# Substitutions in a minibinder against exosome component RRP46

The surface that the binder covers on RRP46, a subunit of the RNA exosome, consists of a β-strand, a short loop and the helix that follows. The binder, an 84-residue miniprotein, pairs its third strand with the target strand, while its first two strands face the helix. All structures and binding outcomes described here are computational estimates, and none has been measured.

Target sequence: MALMDAGLPLHFLFCGVTCALNPDGHLTLDPNTKQQKESRAVLTFAIESTENKVLTVFSRGTYSTTELQQSIAVAQIAAQKIFTFYRDSVRRRYSKS

Starting binder sequence: SGKIRAIFDGDNVYLFIPLEEEDGEEENRIFVFASKSDEEKLRMLRELLEENGISSSIVRKVIDLAERKIHKKHFEVEVPVPHN

Backbone model:
Amino acid sequence: MALMDAGLPLHFLFCGVTCALNPDGHLTLDPNTKQQKESRAVLTFAIESTENKVLTVFSRGTYSTTELQQSIAVAQIAAQKIFTFYRDSVRRRYSKS
Amino acid sequence: SGKIRAIFDGDNVYLFIPLEEEDGEEENRIFVFASKSDEEKLRMLRELLEENGISSSIVRKVIDLAERKIHKKHFEVEVPVPHN
């Protein structure tokens, strides 16, 4: 997973989230190279922080509409956790308490 | 030899634009957007296709198919693109 600043004020961020869909239909979040090679599909999501919207997706392989929708939901949850972690890290850095 | 795909699921639209295949595996760029307005969904779909270099003839085919089905809440359209 990756966090990127879009060149706007720090409250607007976006991150990359990658999911691998294995042949059984199960999703693996943040797959390593081997998991990606063994997967039926790999989907990489660009998600922004203000509304948690998917900006774009890059995919390879095959998947159903239901599997895509499930992958988007999982990626949005993961992105939300990344943005929360970043905000908490910034807050801790500026806190003297 | 890819396909332009557009999936309409209520207010949501998923647009699949094929990329060049690597190692014989299908690759796509996907745009996701939403609107309660059918006219806006079709306009945004057209704009995204044009911005991504899809030929006018293929854009017209995609939009014509979507317009015929837009009264449905859930449908998909597919249009093959030539491999060059």
């Amino acid at each position: 997973m990756a966090l990127m600043d879009a060149g706007l004020p720090l409250h607007f961020l976006f991150c990359g989230v990658t999911c691998a869909l294995n042949p059984d239909g199960h999703l693996t979040l943040d797959p390593n190279t081997k998991q990606q090679k063994e997967s039926r599909a790999v989907l990489t999501f660009a998600i922004e922080s203000t509304e948690n919207k998917v900006l774009t997706v890059f995919s390879r392989g095959t998947y159903s509409t239901t599997e895509l929708q499930q992958s988007i939901a999982v990626a949005q949850i993961a992105a939300q956790k990344i943005f929360t972690f970043y905000r908490d890290s910034v807050r801790r850095r500026y806190s003297k308490s | 030899s890819g396909k332009i795909r557009a999936i309409f699921d209520g207010d949501n639209v998923y647009l699949f634009i094929p990329l060049e295949e690597e190692d014989g595996e299908e690759e796509n760029r996907i745009f996701v957007f939403a609107s309660k307005s059918d006219e806006e969904k079709l306009r945004m779909l057209r704009e995204l296709l044009e911005e991504n270099g899809i030929s006018s003839s293929i854009v017209r085919k995609v939009i014509d198919l979507a317009e015929r089905k837009i009264h449905k809440k859930h449908f998909e359209v597919e249009v093959p693109v030539p491999h060059n």

Every substitution is in the binder. Each mutant is built on and compared with the baseline, the best design up to that point.

## R29W

Arg29, in the binder's third strand, hydrogen-bonds to target Thr56 and packs against Phe58. Replacing it with tryptophan is expected to reduce affinity greatly, and the baseline stands. The mutant cannot be placed on the target with confidence, perhaps because a rigid indole fits poorly where a flexible chain lay.

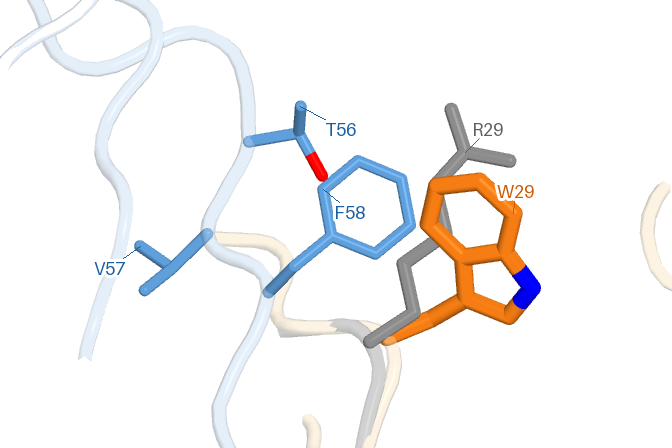
R29W overlaid on the baseline pose, with the old side chain gray, the new one orange, and target Thr56, Val57 and Phe58 blue. Only one of the repeated predictions is pictured each time, with dashes for its possible hydrogen bonds; the description keeps to bonds found in a majority of the models.

## V32P

Further along that strand, Val32 only grazes target Val54 and Ile72. Proline here is computed to be strongly favorable and enters the baseline. Pro32 packs against Val54, and its ring may also hold the backbone in a shape that suits this hydrophobic patch.

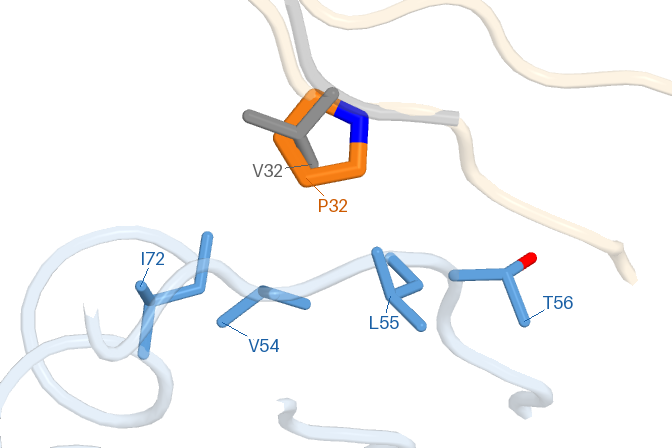
V32P near target Val54, Leu55, Thr56 and Ile72.

## E26P

Binder loop residue Glu26 forms a main-chain hydrogen bond with target Gly61. Its substitution by proline is expected to enhance affinity and is carried forward. The bond persists, and Pro26 adds packing on Gly61 and Thr62, possibly stiffening the loop as well.

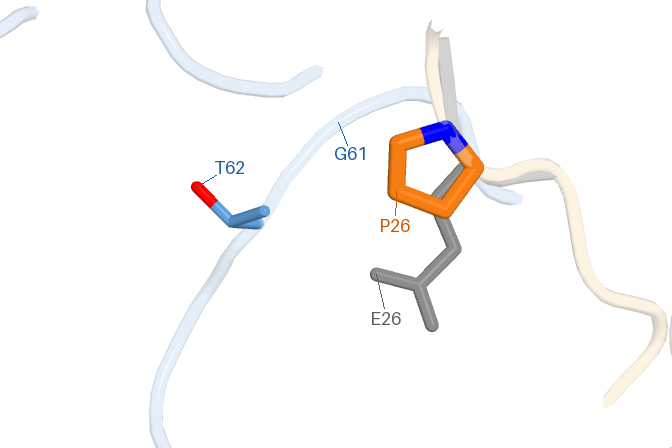
E26P beside target Gly61 and Thr62.

## F16W

Phe16, in the binder's second strand, rests on target Tyr63 and Leu68. Tryptophan in its place is computed to be highly unfavorable and is discarded. No reliable complex emerges, which suggests that the larger ring overfills this site.

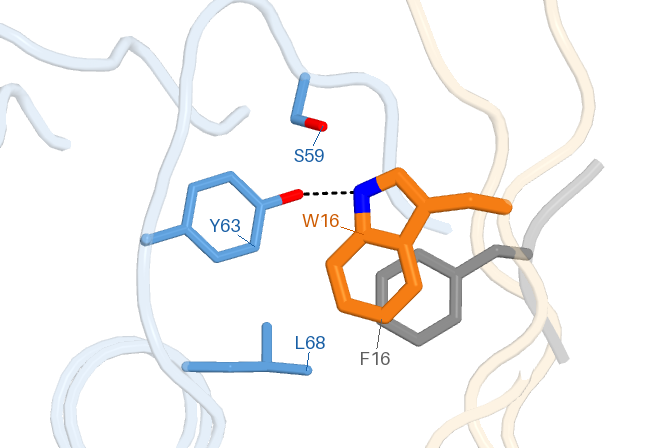
F16W with target Ser59, Tyr63 and Leu68.

## L19M and I30E

This mutant changes Leu19, a loop residue that brushes target Phe58, together with Ile30 in the third strand. Ile30 hydrogen-bonds through its backbone to target Thr56 and Val57 and packs on Val57, Tyr63 and Leu68. The pair is expected to reduce affinity sharply and is not kept. The binding mode becomes uncertain; burying a glutamate among hydrophobic residues is a plausible cause, although neither substitution is tested alone.

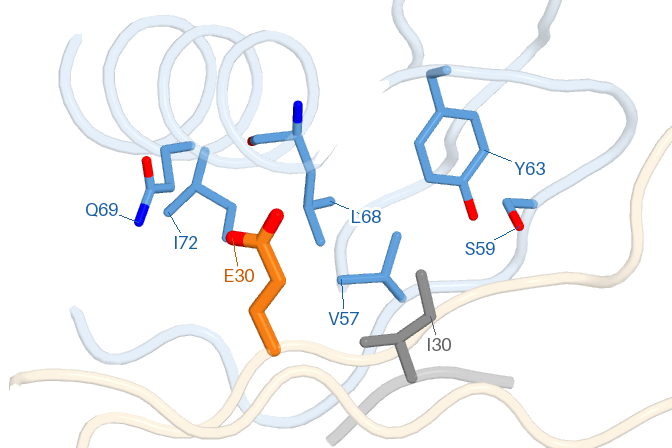
I30E overlaid on the baseline pose, among target residues including Val57, Tyr63 and Leu68.

## D9H

In the binder's first strand, Asp9 hydrogen-bonds to Gln69 of the target helix. With histidine, the computed effect is strongly unfavorable, so aspartate stays. His9 still bonds to Gln69 and adds packing on Thr65, but binder Pro26 loses its packing on Gly61. The ring may shift the binder, though these contacts hardly explain so large a loss.

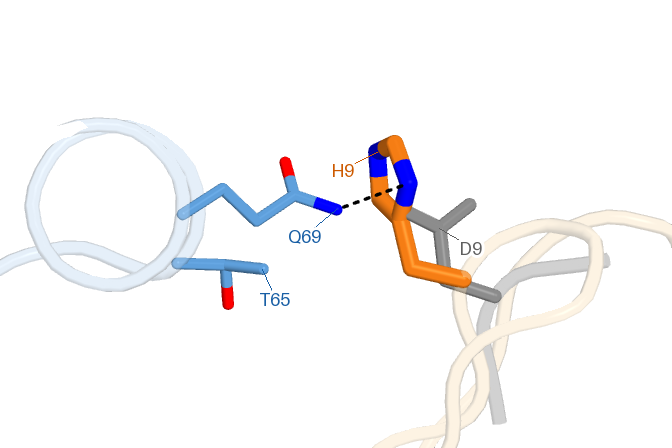
D9H facing target Thr65 and Gln69.

## L19Y

Binder Leu19, in marginal contact with target Phe58, becomes tyrosine. A large reduction in affinity is expected, and the baseline is unchanged. The model finds no dependable pose, so the loop may lack room for a long, rigid aromatic group.

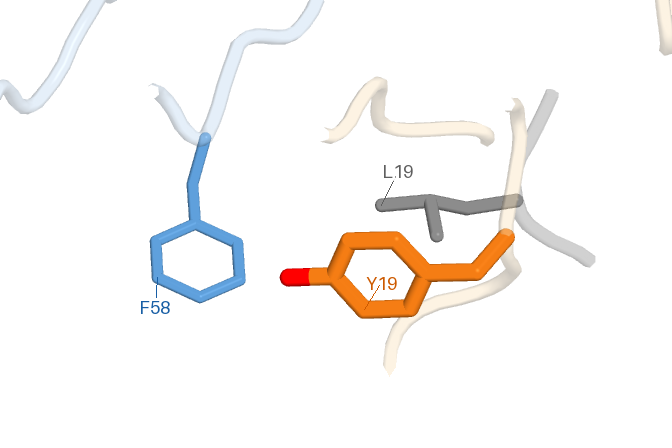
L19Y next to target Phe58.

## F16N

Asparagine replaces binder Phe16, which packs on target Tyr63 and Leu68. This substitution is computed to be very unfavorable and is dropped. The placement of the binder is again uncertain, probably because a short polar amide covers these hydrophobic residues poorly.

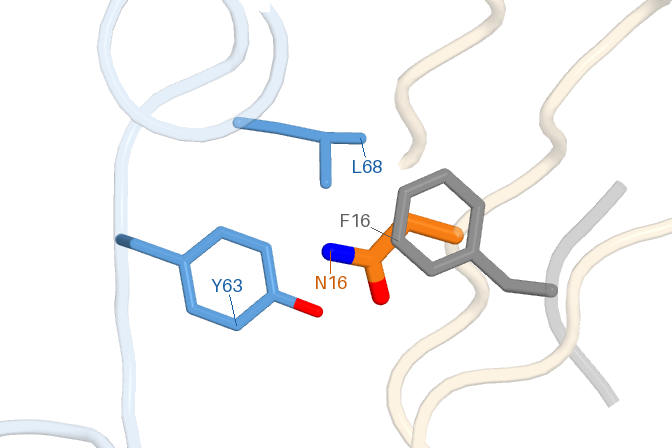
F16N opposite target Tyr63 and Leu68.

## E27S and S35A

Glu27, in the binder's third strand, packs on target Arg60, whereas loop residue Ser35 has no consistent target contact. Changing them to serine and alanine is expected to enhance affinity, and both join the baseline. Ser27 only skims target Ser59 and Arg60, and Ala35 makes no lasting contact. The contacts do not explain the gain, nor can it be assigned to either substitution.

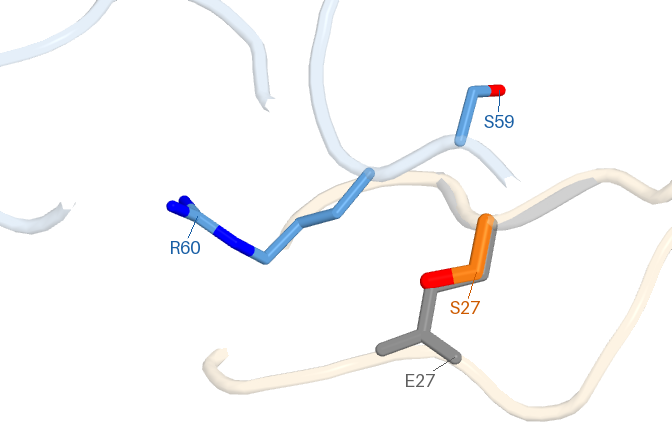
E27S near target Ser59 and Arg60.

## R29K

Lysine takes the place of binder Arg29, the partner of target Thr56 and Phe58. Predicted affinity is essentially unchanged, and arginine is retained. Lys29 keeps the Phe58 packing without the Thr56 hydrogen bond, while binder Ser27 gains a bond to the target's Ser59 backbone and Pro32 packs on target Val57. A long, flexible, positively charged chain appears sufficient.

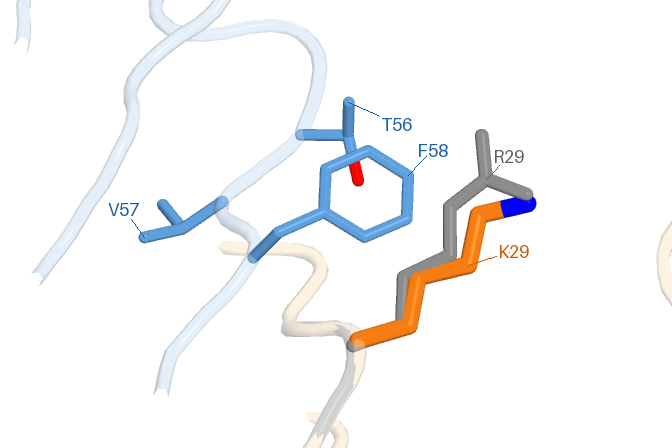
R29K over target Thr56, Val57 and Phe58.

## E25W

Glu25, in the binder loop, packs against target Arg60 and forms a salt bridge with it. Tryptophan here is computed to be about neutral and is not adopted. Trp25 lies against target Arg40, Arg60 and Gly61. Binder Glu22 takes up a salt bridge with Arg60, and Asn28 gains a backbone hydrogen bond to target Ser59, which together may offset the lost pairing.

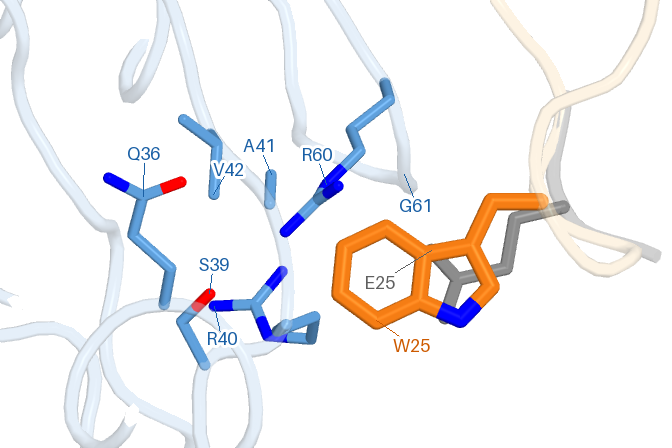
E25W among target residues including Arg40, Arg60 and Gly61.

## E25Y

The same Glu25, salt-bridged to target Arg60, is exchanged for tyrosine. Little change in affinity is expected, and the baseline holds. Tyr25 packs on Arg60 and Gly61, and the extra bond from binder Asn28 to Ser59 recurs. Aromatic packing against the arginine seems able to stand in for charge pairing.

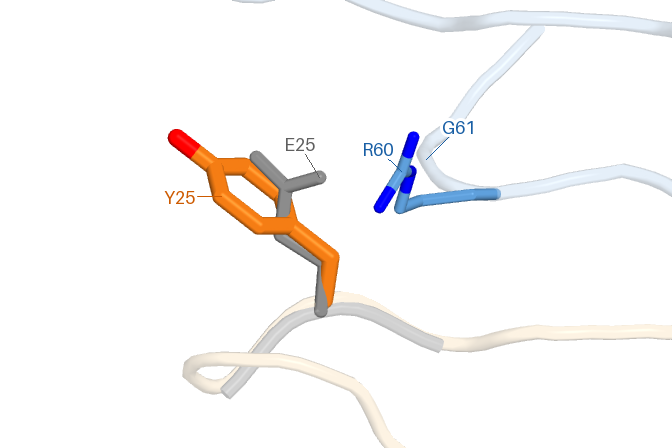
E25Y beside target Arg60 and Gly61.

## D9E and F16M

Here binder Asp9, bonded to target Gln69, becomes glutamate, and Phe16, packed on target Tyr63 and Leu68, becomes methionine. The combination is computed to be roughly neutral and is not carried forward. Glu9 trades the hydrogen bond for packing on Thr65, and Met16 packs on Tyr63 alone. Methionine plausibly preserves enough hydrophobic cover, although opposing effects of the two substitutions cannot be excluded.

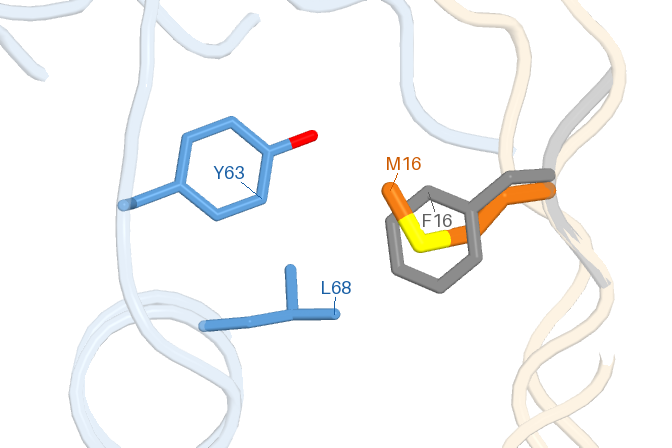
F16M with target Tyr63 and Leu68.

## D9A

Alanine removes the carboxylate through which binder Asp9 bonds to target Gln69. Affinity is expected to remain about the same, so the baseline is kept. Ala9 scarcely reaches Gln69, and binder Asn28 gains a backbone bond to target Ser59. The aspartate's hydrogen bond therefore looks dispensable.

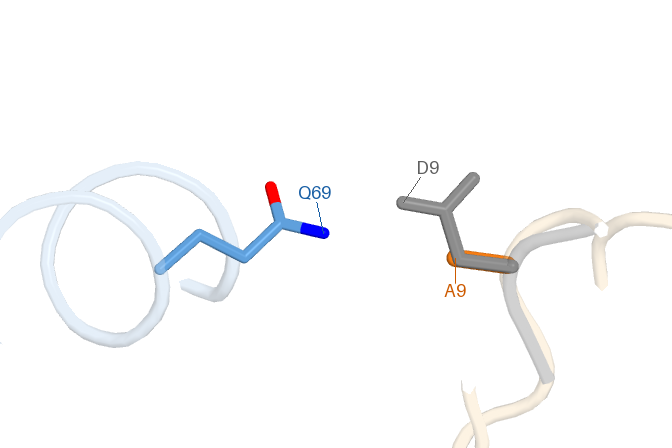
D9A opposite target Gln69.

## L19A

In the current baseline, binder Leu19 packs on target Phe58. Shortening it to alanine is expected to reduce affinity, and leucine remains. Ala19 has no persistent target contact, suggesting that the leucine provides useful hydrophobic packing.

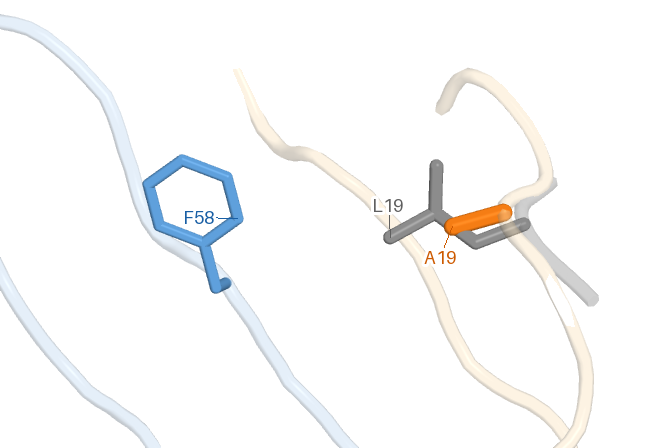
L19A near target Phe58.

## D9L

Leucine replaces binder Asp9 at its hydrogen bond with target Gln69. The computed outcome is highly unfavorable, and the mutant is set aside. No trustworthy pose is obtained. Because alanine is tolerated, branched hydrophobic bulk is a likelier cause than the missing bond.

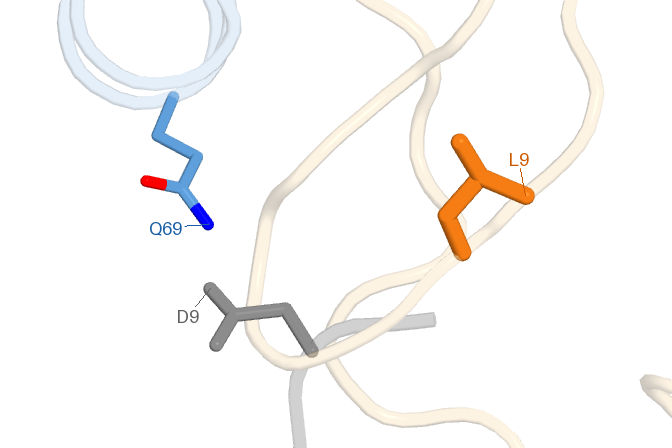
D9L overlaid on the baseline pose, with target Gln69.

## R29H

Binder Arg29, which bonds to target Thr56 and lies on Phe58, becomes histidine. This is computed to be unfavorable and leaves the baseline in place. His29 keeps both interactions and adds packing on Thr56, while binder Pro32 gains packing on target Val57. The contacts do not account for the decline; reduced length, flexibility or positive charge may.

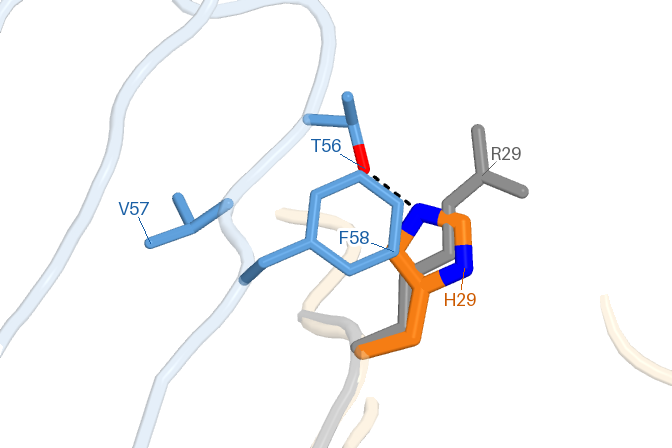
R29H over target Thr56, Val57 and Phe58.

## P32L

Binder Pro32, now packed on target Val54 and Ile72, is changed to leucine. Affinity is expected to fall steeply, and proline is retained. Leu32 reaches the same two residues, but neighboring binder Phe31 loses its packing on target Thr56. Since valine also fares far worse than proline, ring shape or backbone restraint probably matters more than hydrophobicity alone.

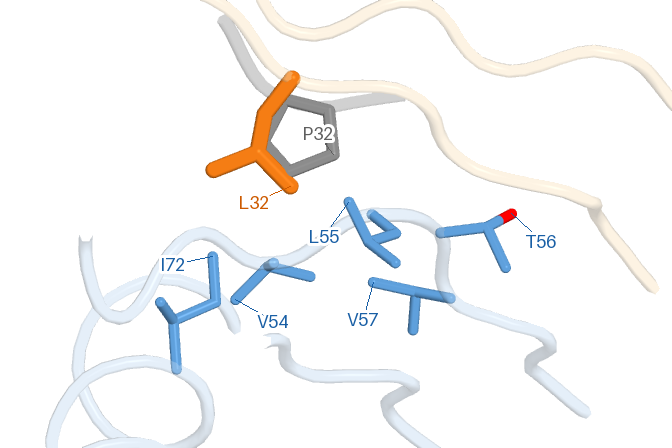
P32L near target residues including Val54, Thr56 and Ile72.

## What RRP46 requires of a binder

The best design combines V32P, E26P, E27S and S35A. Its interface is modelled with confidence, and its predicted affinity is greatly enhanced over the starting design.

Final binder sequence: SGKIRAIFDGDNVYLFIPLEEEDGEPSNRIFPFAAKSDEEKLRMLRELLEENGISSSIVRKVIDLAERKIHKKHFEVEVPVPHN

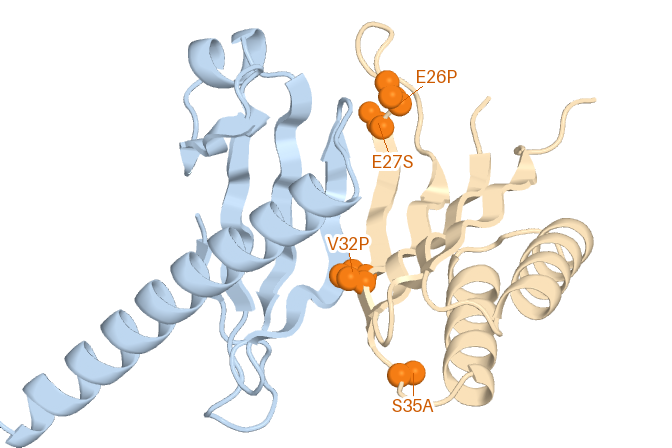
The final complex, with the target pale blue, the binder pale orange, and side chains that differ from the start as orange spheres.

The predictions favor a binder that pairs with the target's backbone, with Pro26, Asn28 and Ile30 bonding to target Gly61, Ser59 and Val57, respectively. Beside this pairing, binder Tyr14, Phe16 and Ile30 cover the hydrophobic surface of target Val57, Tyr63, Leu68 and Ile72. Proline is preferred at binder position 26 and especially at 32, next to target Val54. Ser27 and Ala35 are supported only as a pair.

Elsewhere on the binder, the models favor phenylalanine or possibly methionine at 16, and leucine at 19 with arginine or lysine at 29 to flank target Phe58. Position 25 accepts glutamate, tryptophan or tyrosine against target Arg60, and position 9 accepts aspartate or alanine near target Gln69.

The predictions argue against histidine or leucine at 9, tryptophan or asparagine at 16, tyrosine or alanine at 19, tryptophan or histidine at 29, leucine at 32 and, less certainly, glutamate at 30. Additional contacts alone do not ensure higher predicted affinity on this surface, where side-chain shape appears to count for more.